Student: The target is a PepSY domain-containing protein from Gammaproteobacteria: MVNKSILLSFLIFTGSFLWAAENKAACENISKAQAVSIAQSAIKGKALSASRSKRGDTVVYRVKVLLENGRVRTILVDGCKGQVIKVD

The starting antibody Fv, numbered sequentially along each chain, is: VH: EVQLQQSGPELVKPGASVKISCKASGYTFTFNTVNWVKQSHGKSLEWIGDISAFTGYTSYNQKFKARATLTVDKSSSTAYMELRSLTSEDSAVYYCVKAVFDEELGVQVFVWGTGTTVTVSS VL: DIVMTQSPASLAVSLGQRATISCRASKSLLEFDENWLHWYQQKPGQPPKLLIYLVSNRFSGVPVRFSGSGSGTDFTLNIHPVEEEDVATYYCQHTNPSRLTFGSGTKLEIK

Folding the sequences together gives this model.
Amino acid sequence: MVNKSILLSFLIFTGSFLWAAENKAACENISKAQAVSIAQSAIKGKALSASRSKRGDTVVYRVKVLLENGRVRTILVDGCKGQVIKVD
Amino acid sequence: EVQLQQSGPELVKPGASVKISCKASGYTFTFNTVNWVKQSHGKSLEWIGDISAFTGYTSYNQKFKARATLTVDKSSSTAYMELRSLTSEDSAVYYCVKAVFDEELGVQVFVWGTGTTVTVSS
Amino acid sequence: DIVMTQSPASLAVSLGQRATISCRASKSLLEFDENWLHWYQQKPGQPPKLLIYLVSNRFSGVPVRFSGSGSGTDFTLNIHPVEEEDVATYYCQHTNPSRLTFGSGTKLEIK
């Protein structure tokens, strides 16, 4: 019983250390709400979703916007610099 | 149309500093990254660094990090680059380069400033 | 870091002939389903001007005699037919979300 608790604590500690080291490199200086606002200033429409992903040294937001004509566009926003990269 | 007007030519002595301005017009400054690029007399283009007009976050080429400082003034839509401890190797044309989203193309493109010639002489 | 090498460093081409300029990247430039490689023209005393964006798309006002191709690490700019006004230095340029990287440049002259 005691040895199982020690092993669990050790695994949690090593896992946390590895994840922390991996995540230290990603630059992010905007919030999800700011990413949505930036995307909507580029393409007029209703925000449907925003997802966050790590790409190399920076975080990228993928914002889906519904246009008046019913089309959905995906806008990529640089999470470090707060600017639009492209529209898919 | 976006235009980037840079400050005029600089003639300075070794060891001095220069501060170059880059004023944007015809476009909002808030959501754009301003890059700075060095071009030695008819030679390669070197990236110095960039600054986000939105977040104020800066990134530097390691070669310039100790001597360069990038700033922005949102109220005047002006970006600045200060380069310190100048030597003859710093004689070059310096460009500001603004990253803007082009809605027609659907991608980020770059608008170049007019260039600022810096001459470092004894 | 990505290093981009252009070849040749300079070339002389007769009017009406083809100029071919190569750009090779040290890593694949494919990201977000695009190859982030652009071509610029620079004439003396002027800032660089965008010619081709995302490998093969001509920027507004660029004549059809300019064309680009390639993918991954190998890219090519073609000028055919070469005209007198094409005397310039040509640069390939890559961007990632946070840095501009430039090729070494290719000077085009008329022989």

Tutor: All the structures and outcomes here are computed predictions, untested by experiment.

Student: What does H:Y57F + H:V107P do?

Tutor: Predicted affinity is about unchanged, so the starting design remains our template. With H: and L: marking antibody chains and target residues left unprefixed, H:Phe57 keeps the tyrosine's contacts with Asn29, Cys80 and Lys81 but loses Cys27. H:Pro107 rests against Lys86, which the valine only grazed, while the backbone hydrogen bond from H:Gly106 to Val87 disappears. Gains and losses may cancel.

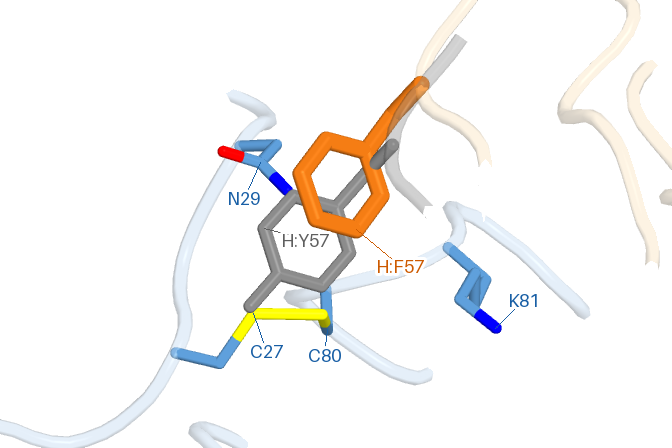
H:Y57F, with the old side chain gray, the new one orange, and target residues Cys27, Asn29, Cys80 and Lys81 blue. In every panel, a dashed line is a polar contact in that particular model; the text counts only contacts that most of the models share.

Student: How about H:T58Y + H:S59Y + L:W36Q?

Tutor: Predicted affinity falls. The pose shifts and H:Tyr58 reaches Lys24 and Ala25, but H:Tyr59 lacks the serine's hydrogen bond to Lys81, and L:Gln36 gives up the tryptophan's packing against Ile85 and Lys86. Either loss could contribute.

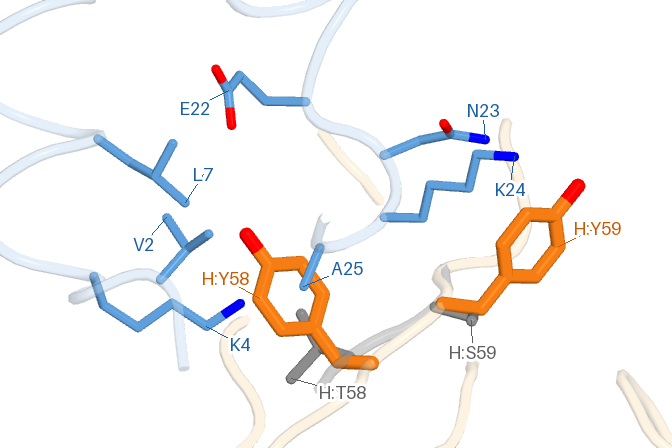
H:T58Y + H:S59Y near target Glu22, Asn23, Lys24 and Ala25, with the old binder overlaid on the new pose.

Student: And H:F54H alone?

Tutor: It is predicted to weaken binding. In CDR-H2, H:Phe54 lies against Ile30, Gln34 and Ile38, whereas histidine only brushes Ile38 and Gly82. A smaller, more polar ring probably suits this largely hydrophobic patch less well.

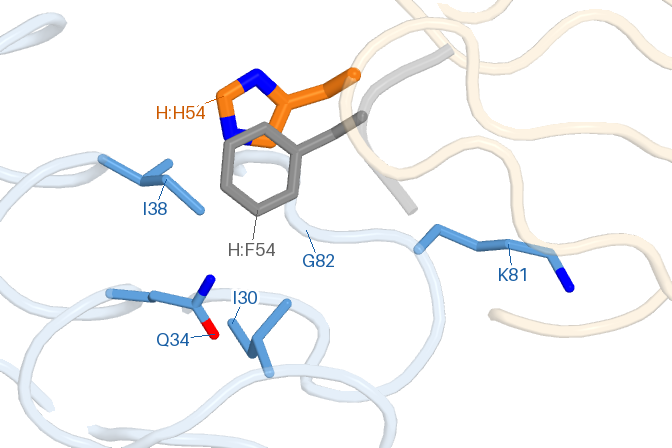
H:F54H with target Ile30, Gln34, Ile38 and Gly82.

Student: What happens with H:Y57W + H:A99M + L:F32M?

Tutor: This mutant is inferior by the score. H:Trp57 keeps the tyrosine's partners, and H:Met99 gains packing against Gln83. In CDR-L1, L:Met32 still meets Arg55, Val60 and Leu76 but loses the backbone hydrogen bond to Lys86. That may matter, though the effects cannot be separated.

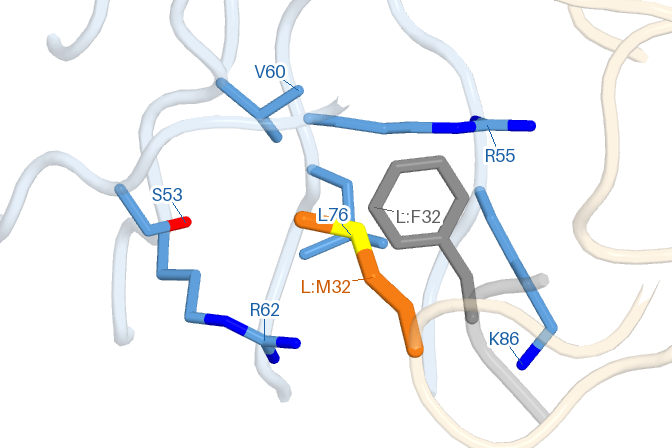
L:F32M with target Arg55, Val60, Leu76 and Lys86.

Student: What about H:G56R?

Tutor: Predicted affinity rises, and this becomes the template. The glycine in CDR-H2 had no lasting contact. Arginine lies along Glu22, Asn23 and Lys24, forming a salt bridge to Glu22 and a hydrogen bond between its backbone and that of Lys24. Nearby, H:Thr55 gains a hydrogen bond to the Cys80 backbone. Engaging these target loops plausibly outweighs some lost packing elsewhere.

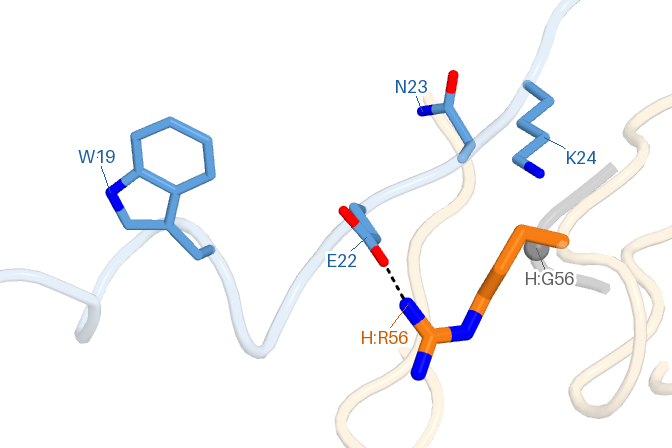
H:G56R with target Glu22, Asn23 and Lys24, with the old binder overlaid on the new pose.

Student: How does H:F31Q + H:T33R + H:I51K fare?

Tutor: Its predicted affinity is far lower. In a shifted pose, H:Gln31 gains a hydrogen bond to Ser41, while H:Lys51 loses the isoleucine's contact with Asn23. H:Arg33 trades the threonine's hydrogen bond to Gln83 for a salt bridge to Glu28, but also sits near the positive Lys81, which H:Ser52 no longer holds. Charge repulsion may be part of the cost.

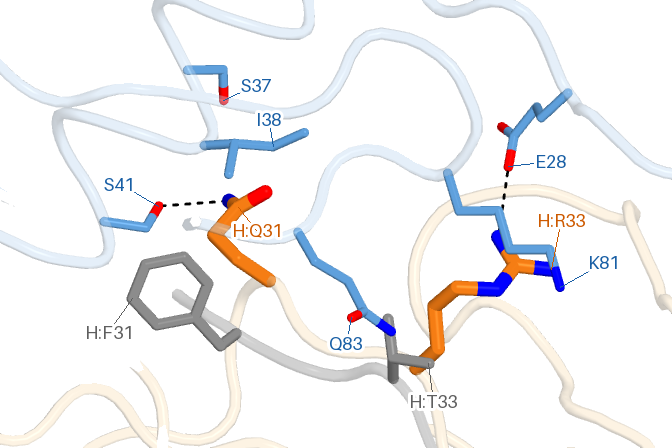
H:F31Q + H:T33R with target Glu28, Ser41, Lys81 and Gln83, with the old binder overlaid on the new pose.

Student: And H:D50K?

Tutor: It is predicted to bind far more weakly. H:Asp50 in CDR-H2 forms a salt bridge with Lys81, and with lysine there the antibody cannot be placed reliably on the target. Turning attraction into repulsion is the likely cause.

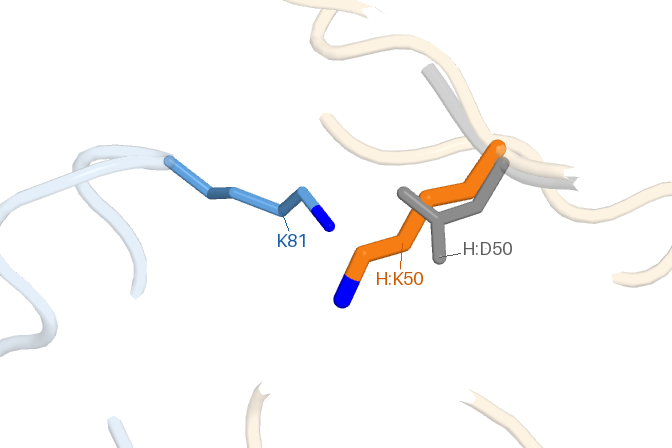
H:D50K beside target Lys81, with the mutant overlaid on the template's pose.

Student: What does H:D50Q + L:P97L do?

Tutor: It is predicted to strengthen binding, and both substitutions join the template. H:Gln50 replaces the salt bridge to Lys81 with a hydrogen bond, so a negative charge seems dispensable there. In CDR-L3, the proline touched Arg55; L:Leu97 instead meets Thr58, Asp78 and Ile85, and its backbone hydrogen-bonds to Lys81. The gain comes despite H:Arg56 losing its bridge to Glu22, and neither substitution can be credited alone.

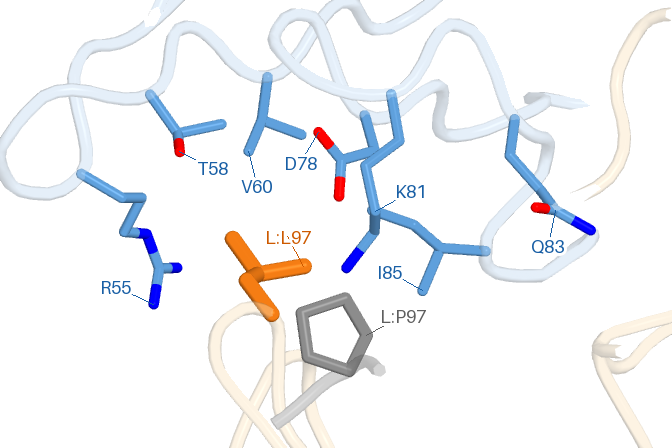
L:P97L with target Arg55, Thr58, Asp78, Lys81 and Ile85.

Student: How about H:F54Y + H:Y57K + L:L97Y?

Tutor: Predicted affinity falls sharply. In the template, H:Phe54 covers Ile30, Gln34 and Ile38, H:Tyr57 covers Ala25 to Cys27 and Cys80, and L:Leu97 sits against Ile85 and its neighbors. The mutant has no trustworthy pose, so contacts cannot show which change is responsible.

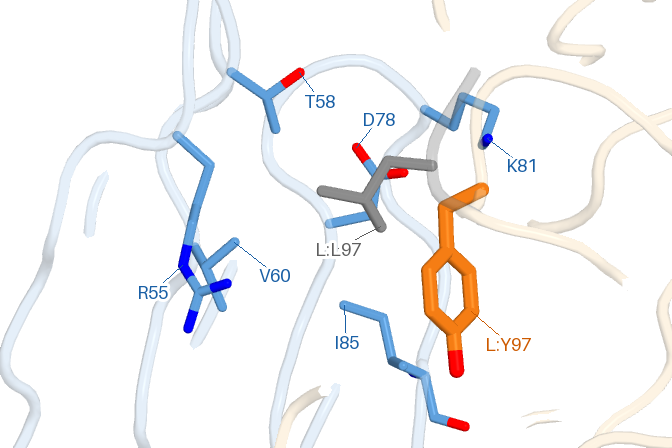
L:L97Y near target Thr58, Asp78, Lys81 and Ile85, with the mutant overlaid on the template's pose.

Student: What comes of H:E103K + L:E31D + L:E34D?

Tutor: Predicted affinity is higher, making this the new template. In CDR-H3, H:Lys103 settles against Ala42, which the glutamate hardly reached. The shorter acids L:Asp31 and L:Asp34 retain the salt bridges to Arg55 and Lys86 respectively, though L:Asp34 loses its packing there. H:Arg56 also regains packing against Lys24. These modest changes do not clearly explain the improvement.

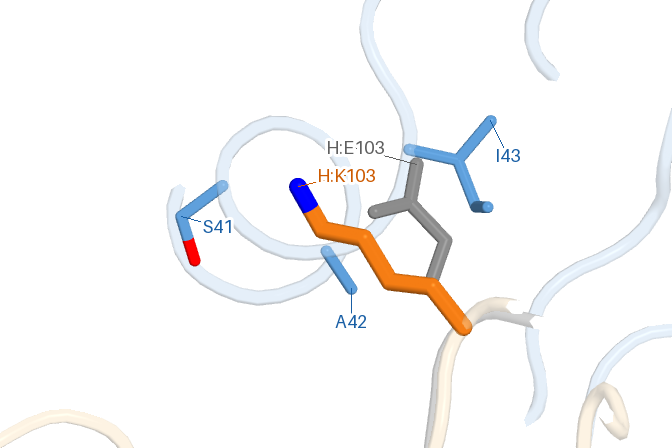
H:E103K with target Ser41, Ala42 and Ile43.

Student: And H:T30S?

Tutor: It is level by the score, so the template stays. Neither residue at this CDR-H1 position makes a persistent target contact. The salt bridge from H:Arg56 to Glu22 reappears without evident benefit.

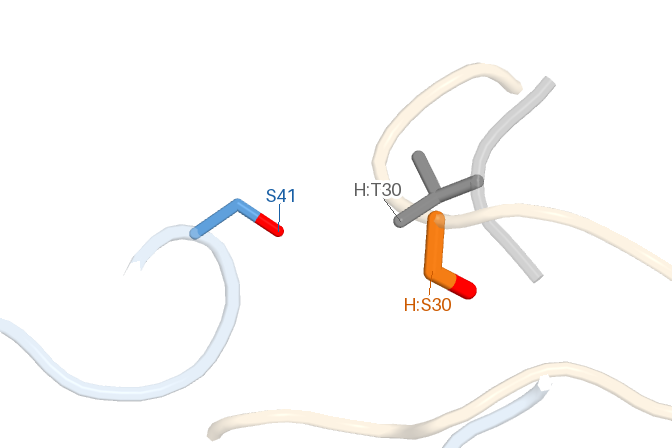
H:T30S with target Ser41.

Student: What about H:F54L + H:Y57K + L:F32L?

Tutor: The mutant is predicted to bind more weakly. H:Leu54 only skims Ile30 and Ile38, H:Lys57 keeps Cys80 but loses Ala25 to Cys27, and L:Leu32 loses Val60. H:Arg56 also lets go of Lys24. Each substitution removes an aromatic ring, suggesting that reduced surface coverage contributes.

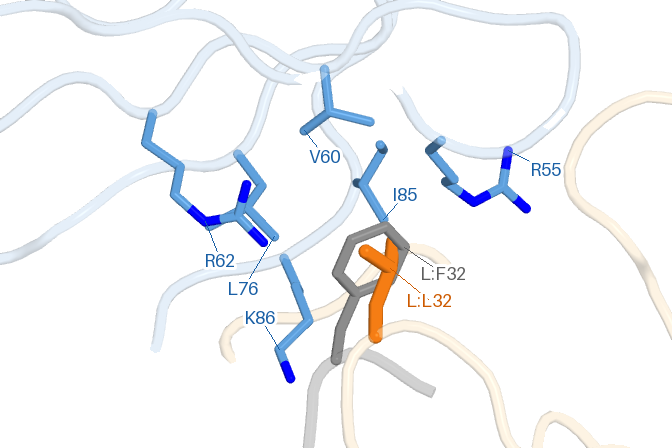
L:F32L with target Arg55, Val60, Leu76, Ile85 and Lys86.

Student: How does H:R56G + H:K103E + H:Q108N compare?

Tutor: Predicted affinity holds about steady, and the template is retained. H:Gly56 loses the arginine's hold on Lys24, and H:Glu103 touches Ile43 instead of Ala42. H:Asn108 exchanges a backbone hydrogen bond with Ile85 for hydrogen bonds to Gln83 and the Val84 backbone. Either asparagine offsets the two reversions, or those positive side chains matter little in this setting.

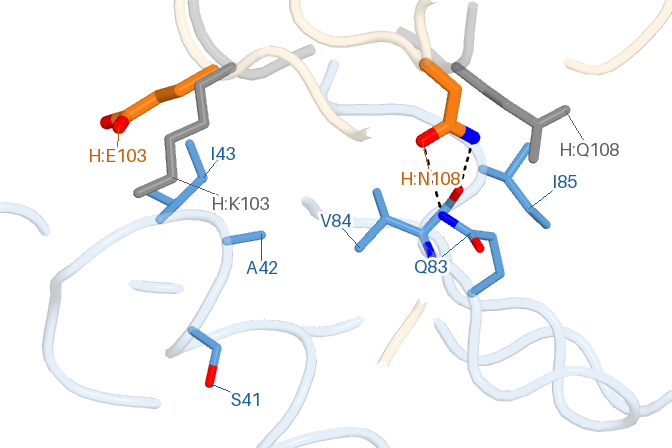
H:Q108N + H:K103E with target Ala42, Ile43, Gln83, Val84 and Ile85.

Student: What happens with H:T55V + H:V107A?

Tutor: It is far inferior by the score. Valine resembles threonine in size but lacks its hydroxyl, and the hydrogen bond from H:Thr55 to the Cys80 backbone vanishes. Its neighbors H:Arg56 and H:Tyr57 lose Lys24 and Ala25. H:Ala107 gives up only faint contacts with Ile85 and Lys86, so the hydroxyl is the likelier explanation, though it is not tested alone.

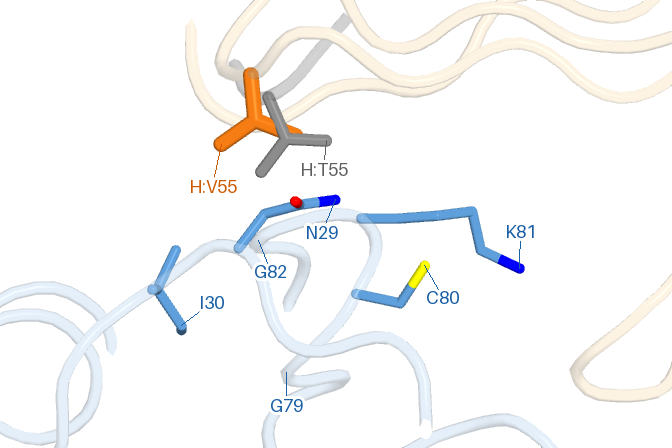
H:T55V with target Asn29, Cys80 and Lys81.

Student: And H:Y57G + L:D34F + L:S98Y?

Tutor: Predicted affinity is much lower. The pose shifts, and L:Tyr98 gains packing around Asp78 and a hydrogen bond to it, where serine only grazed Lys81. However, H:Gly57 abandons Ala25 to Cys27 and Cys80, and L:Phe34 touches Lys86 without a salt bridge. Those losses probably outweigh the new contacts.

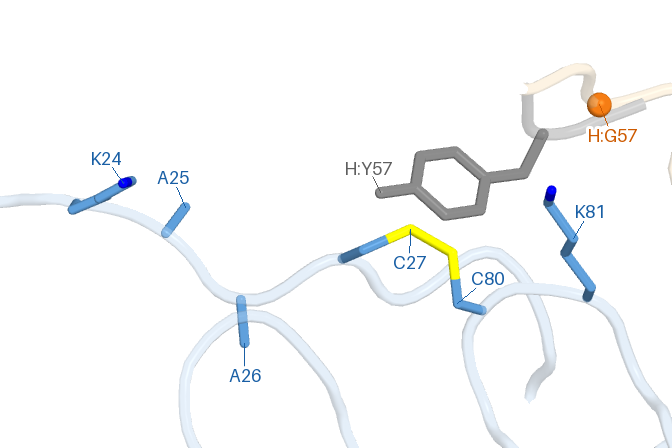
H:Y57G with target Ala25, Ala26, Cys27, Cys80 and Lys81.

Student: Which design is best overall?

Tutor: The template carrying H:D50Q + H:G56R + H:E103K + L:E31D + L:E34D + L:P97L. It has a confidently modelled interface and is predicted to bind far more tightly than the start: VH: EVQLQQSGPELVKPGASVKISCKASGYTFTFNTVNWVKQSHGKSLEWIGQISAFTRYTSYNQKFKARATLTVDKSSSTAYMELRSLTSEDSAVYYCVKAVFDKELGVQVFVWGTGTTVTVSS VL: DIVMTQSPASLAVSLGQRATISCRASKSLLDFDDNWLHWYQQKPGQPPKLLIYLVSNRFSGVPVRFSGSGSGTDFTLNIHPVEEEDVATYYCQHTNLSRLTFGSGTKLEIK

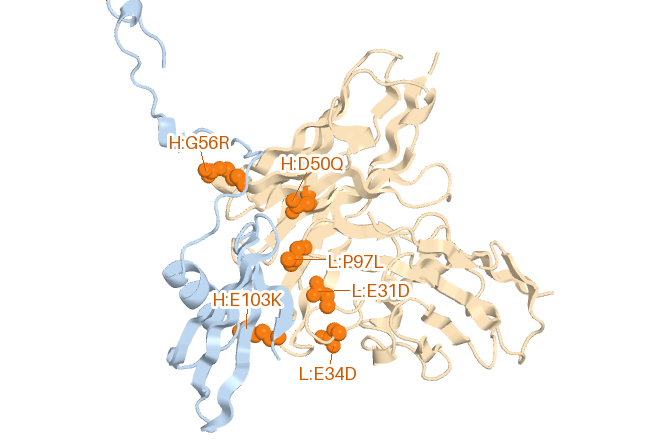
The final complex, with the target pale blue, the binder pale orange, and side chains that differ from the start as orange spheres.

Student: What does this target want from a binder?

Tutor: The predictions favor hydrogen bonds along the target's Cys80 to Val87 stretch, flanked by hydrophobic packing. The small hydroxyl residues H:Thr33, H:Ser52 and H:Thr55 bond to Gln83 and the backbones of Lys81 and Cys80, while H:Gly106 and H:Gln108 pair backbone to backbone with Val87 and Ile85.

For packing, they favor phenylalanine at H:54 against Ile30 and Ile38, an aromatic ring at H:57 beside Cys80, L:Phe32 over Val60 and Leu76, and L:Trp36 and L:Leu97 at Ile85. H:Phe101 covers Ala42, Val84 and Val87, though it is never varied. Acids at L:31 and L:34 complement Arg55 and Lys86. H:Arg56 near Lys24 helps when introduced, but may be replaceable.

Near Lys81, the predictions accept aspartate or glutamine at H:50 and disfavor positive charge there, and possibly at H:33. They also argue against removing the interface's aromatic rings or the H:Thr55 hydroxyl, although much of that evidence comes from combined substitutions.